The target is the YopX protein domain-containing protein from Clostridium.

Target sequence: MISFKTMWEDVSGLITREEIDDIEIIEKYKDGFVVRHSEGNCFVNKNDFIDVWCNILYFKEMPKNQIFNGPRESFKYVYAVMKNLPYIKDNAEVIRLVE

Starting minibinder sequence: LRKLMNEFKRILKKLEKVLVKSYPGKADQYKKLLSAMLELAEEGTPGSAEIVSRVANFLRMVIPKDGSSEIKEAFSFIDQLEKQQEKIVKALNQ

Here is the predicted structure of the unmutated complex.
């Protein structure tokens, strides 16, 4: 099983290598990053990833409806990052861990 | 610090046992969530209390509230884990 710590380290790697195309990350910190947004920049942090990670661990997947229409604006930025991880399967309806 | 983290692990193991016994069909999922909580708690950073609280709140949301004394005890263990992480963080900030 991929640990959350390992996943967070892989996220840092994606940002450093500029492998995230769908959002513009303008600053990076140890525990988060800033995404450029026309109405003000958005801070996305480790806690936003934990919430999505818990959903994937418990339900085996997370519905894109929860990501884009859910209570947290940041989930769409988490998704934009996570879909680039080799162990995340992304399709039209959900994201899930590859077994 | 070692003694405080050992107490965290003790409470976490008790919570795991209750959940696995009560809901064996979700045993693997609960074990994975609790393993993630432990991993994050072991960092011991000031932010780890909020992180533990996030996983705790997720557990409170997904554990069926069946009214049994066993499940009420599980929720008590979740509360204890959050309090224990606050002790760990406080001890590190002396």
């Amino acid at each position: 099983m991929i640990s959350f710590k390992t996943m967070w380290e892989d996220v840092s790697g994606l940002i450093t290598r500029e492998e995230i195309d769908d959002i513009e990350i303008i600053e990076k910190y140890k525990d988060g990053f800033v995404v450029r947004h026309s109405e003000g920049n958005c801070f996305v942090n480790k806690n936003d990833f934990i919430d999505v990670w818990c959903n994937i661990l418990y339900f085996k997947e997370m519905p894109k409806n929860q990501i884009f229409n859910g209570p947290r604006e940041s989930f769409k930025y988490v998704y934009a990052v996570m879909k680039n991880l080799p162990y995340i399967k992304d399709n039209a309806e959900v994201i899930r861990l590859v077994e | 610090l070692r003694k405080l983290m050992n107490e965290f692990k003790r409470i976490l193991k008790k919570l795991e046992k209750v959940l696995v016994k009560s809901y064996p069909g979700k045993a693997d999922q609960y074990k994975k969530l609790l393993s993630a909580m432990l991993e994050l708690a072991e960092e011991g950073t000031p932010g780890s209390a909020e992180i533990v609280s996030r996983v705790a709140n997720f557990l409170r949301m997904v554990i069926p509230k069946d009214g049994s004394s066993e499940i009420k005890e599980a929720f008590s263990f979740i509360d204890q884990l959050e309090k224990q992480q606050e002790k760990i963080v406080k001890a590190l900030n002396q």

All structures and binding effects described here are computed, not measured.

In the starting design, binder Tyr30 hydrogen-bonds to target Tyr58, Phe58 rests against target Cys54, Asn55, Tyr58 and Phe59, and Val62 touches the last two. If Tyr30→Val, Phe58→Met and Val62→Tyr were the only differences, would predicted binding remain the same?

Result: No, it would decrease sharply. The mutant cannot be placed reliably on the target. Disrupted aromatic packing is a plausible cause, and the starting design remains the current lead.

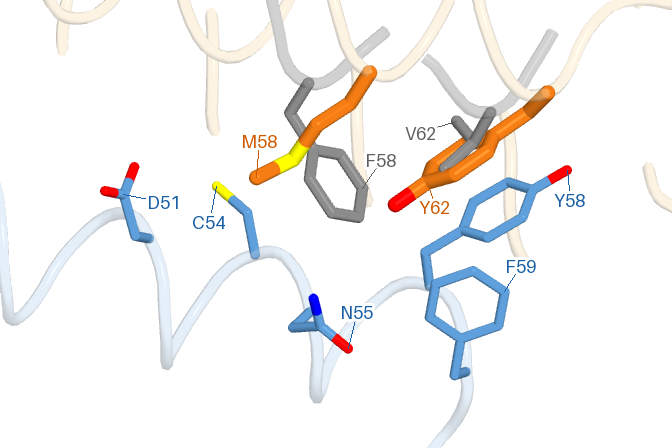
Phe58→Met and Val62→Tyr near target Cys54, Tyr58 and Phe59, with old side chains gray, new ones orange and target residues blue. Each close-up shows one of several predicted models, with close polar atoms joined by dashes; the text goes by what most predictions agree on, which may be fewer bonds.

Binder Lys32 touches target Met1 and Leu57, Glu39 hydrogen-bonds to target Ser3 and Phe4, and Glu50 to target Asn47. For Lys32→Arg, Glu39→Lys and Glu50→Leu together, which way does predicted binding move?

Result: Downward. Arg32 bonds to the target backbone but approaches the like charge of target Lys60, while Lys39 and Leu50 contribute little contact. Binder Tyr30 also loses its hydrogen bond. Any of these could matter.

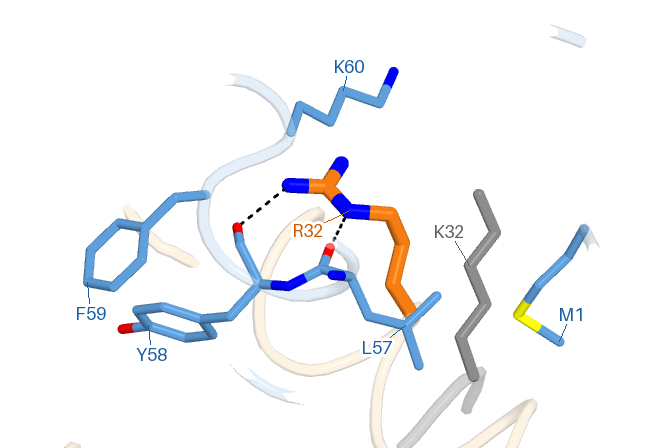
Lys32→Arg beside target Met1, Leu57, Tyr58 and Lys60.

Binder Ile11 has no stable target contact, while Ile51 lies against target Lys46 and Ile50. Is predicted binding lower or higher after Ile11→Leu and Ile51→Gln?

Result: Higher, and this mutant becomes the current lead. Leu11 stays off the target and Gln51 keeps the same neighbors, so the contacts do not explain the gain.

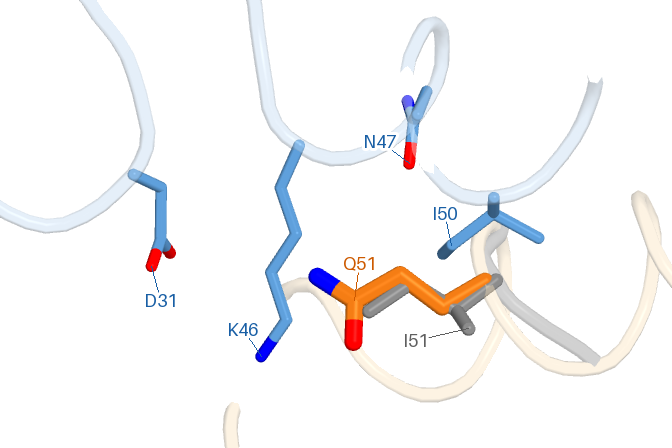
Ile51→Gln beside target Lys46, Asn47 and Ile50.

Binder Ala74, in helix 4, makes no lasting contact with the target. Does Ala74→Met reduce predicted affinity?

Result: No, it leaves it about as is, probably because Met74 also lies outside the interface. The replacement is not kept.

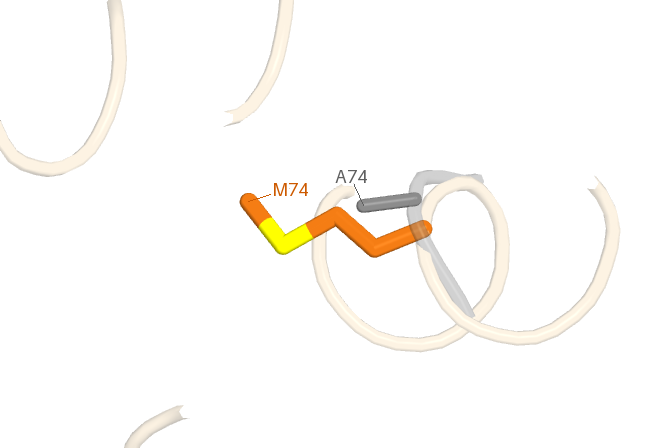
Ala74→Met, with no target residue near enough to show.

Binder Leu40 sits against target Phe4 and Ile50, and Phe58 against target Cys54, Asn55, Tyr58 and Phe59. If Leu40→Phe and Phe58→Asn were the only differences from the current lead, would predicted binding remain the same?

Result: No, it would decrease. Phe40 keeps the same partners. Asn58 touches target Cys54 and hydrogen-bonds to Asp51 but leaves the aromatic rings, and binder Tyr30 loses its hydrogen bond. New polar contacts apparently cannot make up for the lost packing.

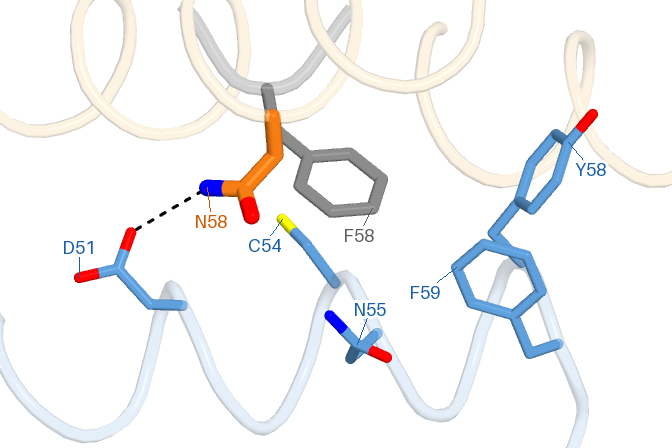
Phe58→Asn near target Asp51, Cys54, Tyr58 and Phe59.

Binder Leu33 contacts target Cys54, Leu57 and Tyr58, Glu39 bonds to target Ser3, Phe4 and Lys5, and Arg54 forms a salt bridge with target Asp51. For Leu33→Pro, Glu39→Phe and Arg54→Ala together, what is the direction of any predicted change in binding?

Result: Steeply downward, with no dependable bound arrangement. Proline may distort helix 2, though the other replacements also remove polar groups that engaged the target.

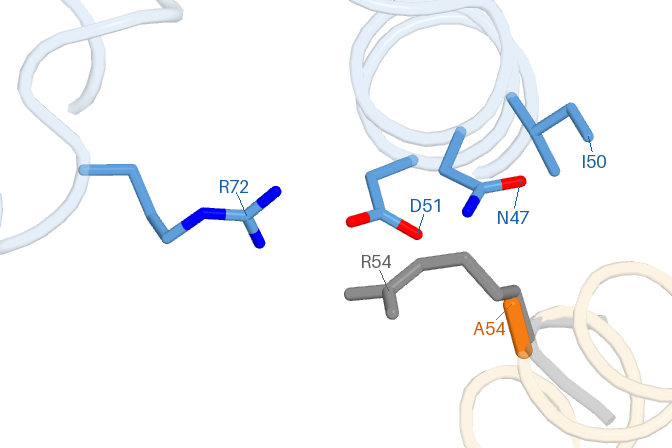
Arg54→Ala, overlaid on the earlier design's pose, near target Asn47, Asp51 and Arg72.

Binder Arg54 touches target Asn47 and pairs with Asp51, but lies near the target's positive Arg72. Is predicted binding lower or higher after Arg54→Asn?

Result: Neither; it is essentially the same, and the current lead stands. Asn54 hydrogen-bonds to target Asp51 and the Asn47 backbone. These bonds and reduced repulsion may offset the lost salt bridge.

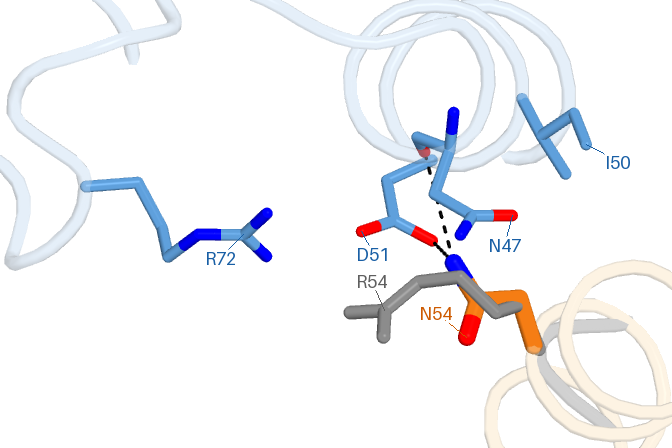
Arg54→Asn among target Asn47, Asp51 and Arg72.

Binder Ala36, in helix 2, has no consistent target contact. Does Ala36→Val reduce predicted affinity?

Result: No, it raises it, and the mutant becomes the current lead. Val36 reaches target Phe4, suggesting that it fills hydrophobic space that alanine leaves empty.

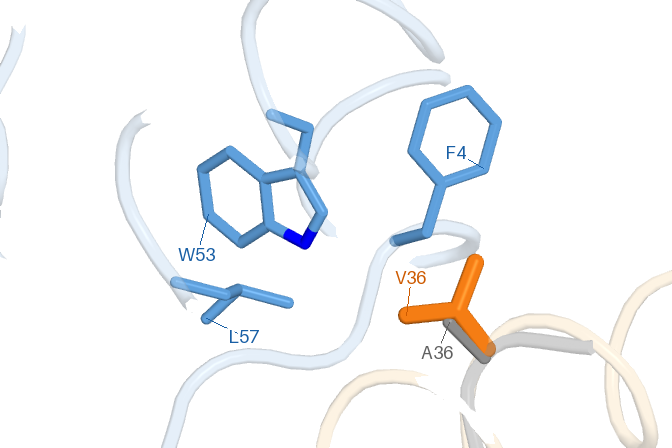
Ala36→Val facing target Phe4, Trp53 and Leu57.

Binder Phe58, in helix 3, meets target Cys54, Asn55, Tyr58 and Phe59. If Phe58→Trp were the only difference from the current lead, would predicted binding remain the same?

Result: No, it would decrease. Trp58 loses target Tyr58, binder Tyr30 loses its hydrogen bond, and binder Val62 parts from target Phe59. The larger ring seems to unsettle a closely fitted cluster.

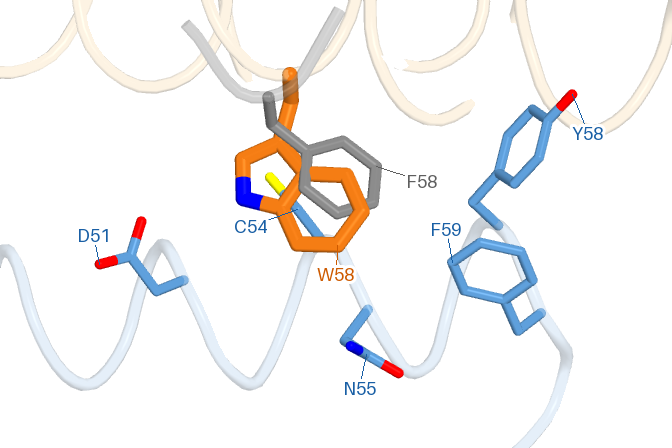
Phe58→Trp beside target Cys54, Asn55, Tyr58 and Phe59.

Binder Glu39 bonds to the backbone of target Phe4 and Lys5, while Arg54 contacts target Asn47, Ile50 and Asp51. For Glu39→Trp with Arg54→Lys, which way does predicted binding move?

Result: Downward. Trp39 touches the same two residues without hydrogen bonds. Lys54 keeps the salt bridge to target Asp51 but loses Ile50 and remains near Arg72. Either added bulk or lost packing could be responsible.

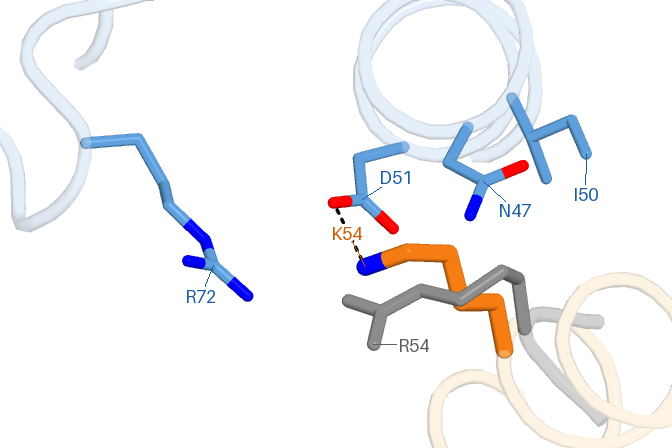
Arg54→Lys near target Ile50, Asp51 and Arg72.

Binder Glu39 engages target Ser3, Phe4 and Lys5, and Glu50 hydrogen-bonds to target Asn47. Is predicted binding lower or higher after Glu39→Ile and Glu50→His?

Result: Neither, so the current lead stays. Ile39 leans on target Phe4, and His50 only grazes target Asn47. The glutamates' hydrogen bonds appear replaceable.

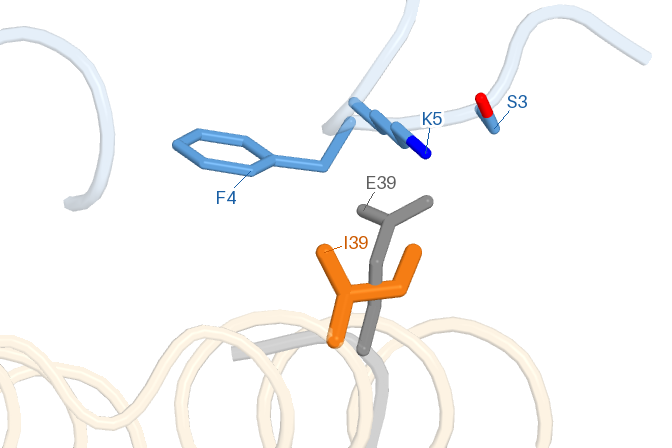
Glu39→Ile beside target Ser3, Phe4 and Lys5.

Binder Lys26, in a loop, touches target Tyr58, and Lys32 lies along target Met1 and Leu57. Do Lys26→Leu and Lys32→Val reduce predicted affinity?

Result: No, they leave it much as it is, and neither is kept. Val32 retains both partners, while Leu26 scarcely reaches target Tyr58. Neither lysine's charge seems essential.

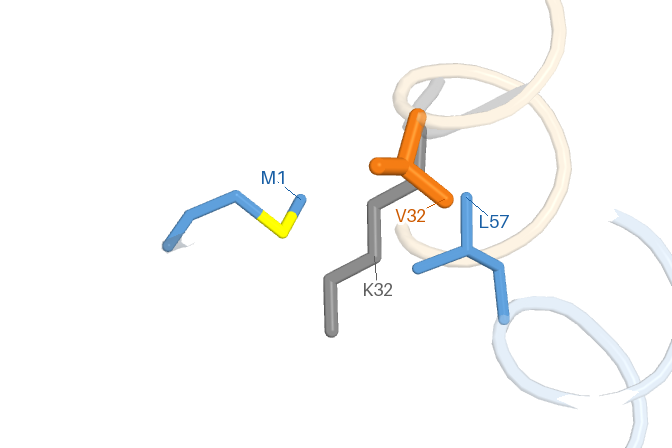
Lys32→Val beside target Met1 and Leu57.

Binder Gln29 touches target Tyr58 and Lys60, and Phe58 covers target Cys54, Asn55, Tyr58 and Phe59. With only Gln29→Met and Phe58→Pro, would predicted binding remain the same?

Result: No, it would fall greatly. Met29 still touches target Tyr58, but binder Lys26 and Tyr30 let go of it, and Pro58 merely brushes target Cys54. Losing the ring while straining helix 3 is a likely cause, though this mutant does not isolate it.

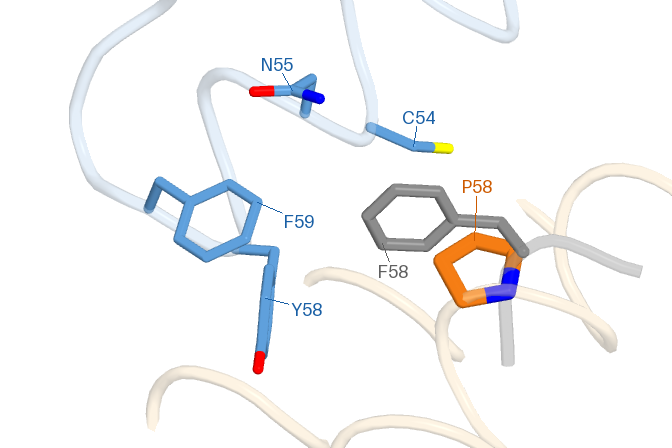
Phe58→Pro near target Cys54, Tyr58 and Phe59.

Binder Glu39 touches target Ser3 and bonds to the backbone of Phe4 and Lys5. For Glu39→Asp, what is the direction of any predicted change in binding?

Result: No real change, and Glu39 stays. The shorter Asp39 hardly reaches these residues, again suggesting that the backbone bonds add little.

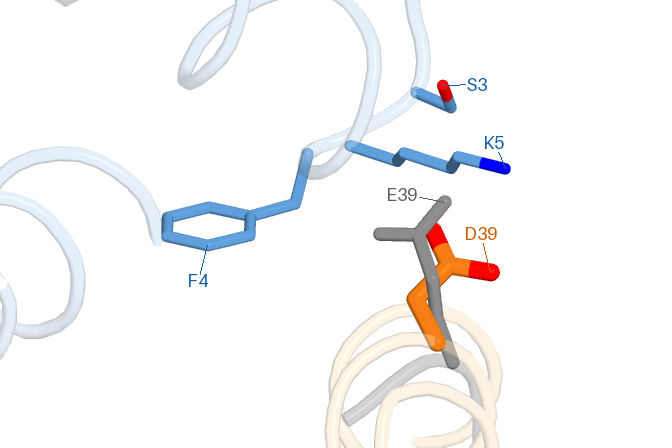
Glu39→Asp near target Ser3, Phe4 and Lys5.

Binder Lys31 has no stable target contact, Val36 touches target Phe4, and Arg54 pairs with target Asp51 near Arg72. Is predicted binding lower or higher after Lys31→Arg, Val36→Leu and Arg54→His?

Result: Higher, and all three enter the current lead. Arg31 stays off the target, Leu36 spans target Phe4, Trp53 and Leu57, and His54 touches target Asn47 and hydrogen-bonds to Asp51. Fuller hydrophobic packing and less repulsion may both help, but their shares cannot be separated.

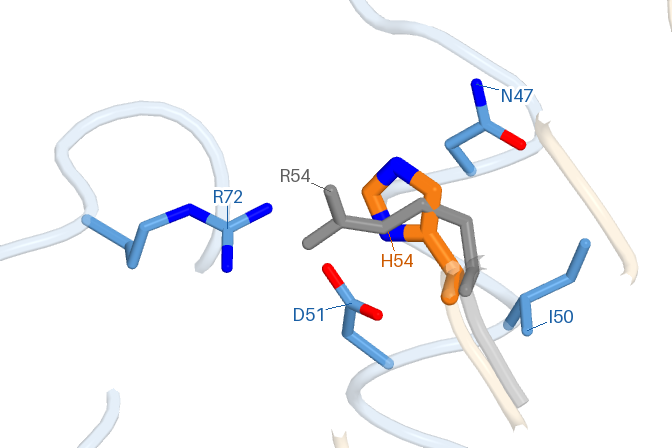
Arg54→His among target Asn47, Asp51 and Arg72.

Binder Gln29 touches target Tyr58, Lys32 touches target Met1 and Leu57, and His54 contacts target Asn47 and Asp51. Do Gln29→Tyr, Lys32→Phe and His54→Gln reduce predicted affinity?

Result: Yes, they reduce it. Both new rings keep the old partners, Tyr29 adds target Lys60, and Gln54 hydrogen-bonds to target Asn47 and Asp51. However, binder Tyr30 loses its bond to target Tyr58, perhaps because the added bulk shifts helix 2.

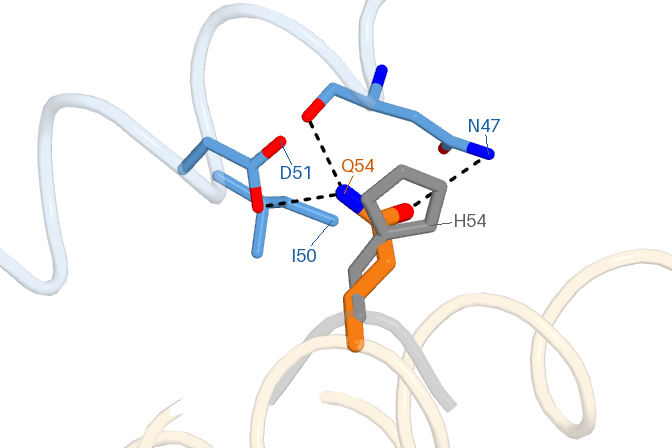
His54→Gln beside target Asn47, Ile50 and Asp51.

Binder Gln51 rests against target Lys46 and Ile50. If Gln51→Glu were the only difference from the current lead, would predicted binding remain the same?

Result: Yes, essentially, and Gln51 stays. Glu51 keeps both contacts and adds a salt bridge to target Lys46, whose benefit may be canceled by the cost of stripping water from the charges.

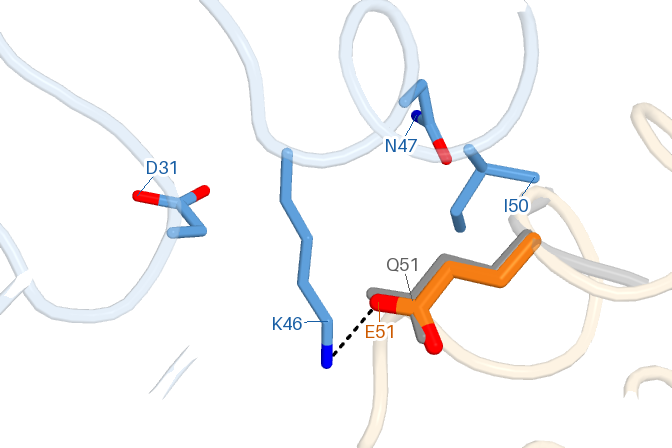
Gln51→Glu beside target Lys46, Asn47 and Ile50.

Binder Tyr30, Glu50 and His54 hydrogen-bond to target Tyr58, Asn47 and Asp51, respectively. For Tyr30→Ile, Glu50→Gln and His54→Lys together, which way does predicted binding move?

Result: Downward. Gln50 keeps its bond, but Ile30 loses stable contact, and Lys54 pairs with target Asp51 close to Arg72. The missing tyrosine and renewed repulsion are both plausible causes.

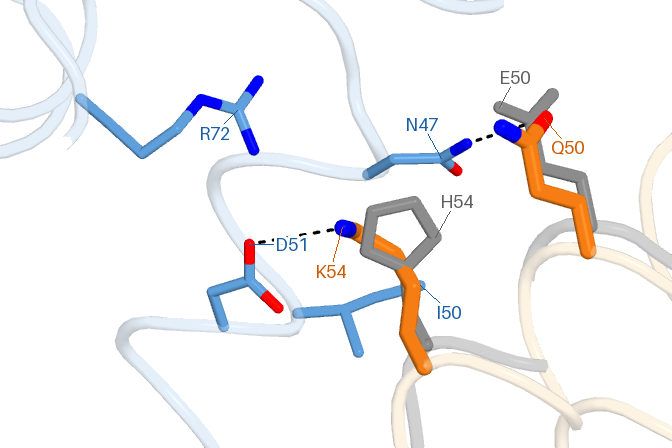
His54→Lys and Glu50→Gln near target Asn47, Asp51 and Arg72.

The best design overall carries Ile11→Leu, Lys31→Arg, Ala36→Leu, Ile51→Gln and Arg54→His. It has a confidently modelled interface and is predicted to bind far better than the start.

Final sequence: LRKLMNEFKRLLKKLEKVLVKSYPGKADQYRKLLSLMLELAEEGTPGSAEQVSHVANFLRMVIPKDGSSEIKEAFSFIDQLEKQQEKIVKALNQ

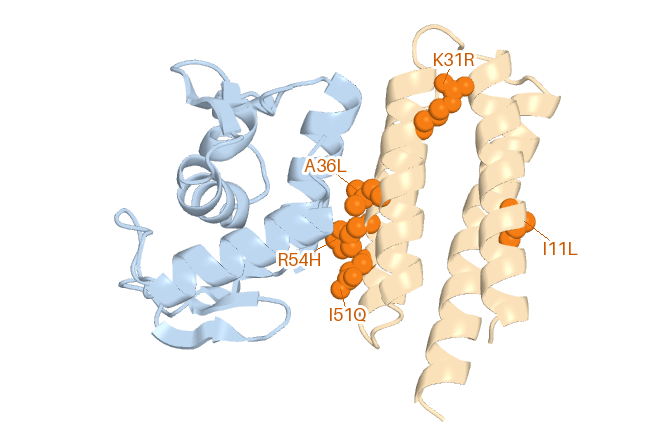
The final complex, with the target pale blue, the binder pale orange and side chains that differ from the start as orange spheres.

The predictions favor a binder whose helices 2 and 3 cover the target's hydrophobic face. Binder Tyr30, Leu33, Phe58 and Val62 surround target Tyr58, and every mutant that loses the Tyr30 hydrogen bond fares worse. Binder position 58 prefers phenylalanine even to tryptophan. Position 36 benefits from a branched hydrophobic side chain, with leucine reaching target Phe4, Trp53 and Leu57, while binder Leu40 and Val55 continue the nonpolar surface.

On the polar side, the favored design sets Glu43 and Gln51 against target Lys46, and His54 against target Asp51, where a hydrogen bond can apparently stand in for a salt bridge. Binder positions 26, 32, 39 and 50 tolerate some change. The predictions discourage proline in the contact helices and trading aromatic packing for extra polar bonds. Less certainly, since these replacements come only in combinations, they also disfavor aromatic rings at binder positions 29, 32 and 39, and lysine at 39 or 54.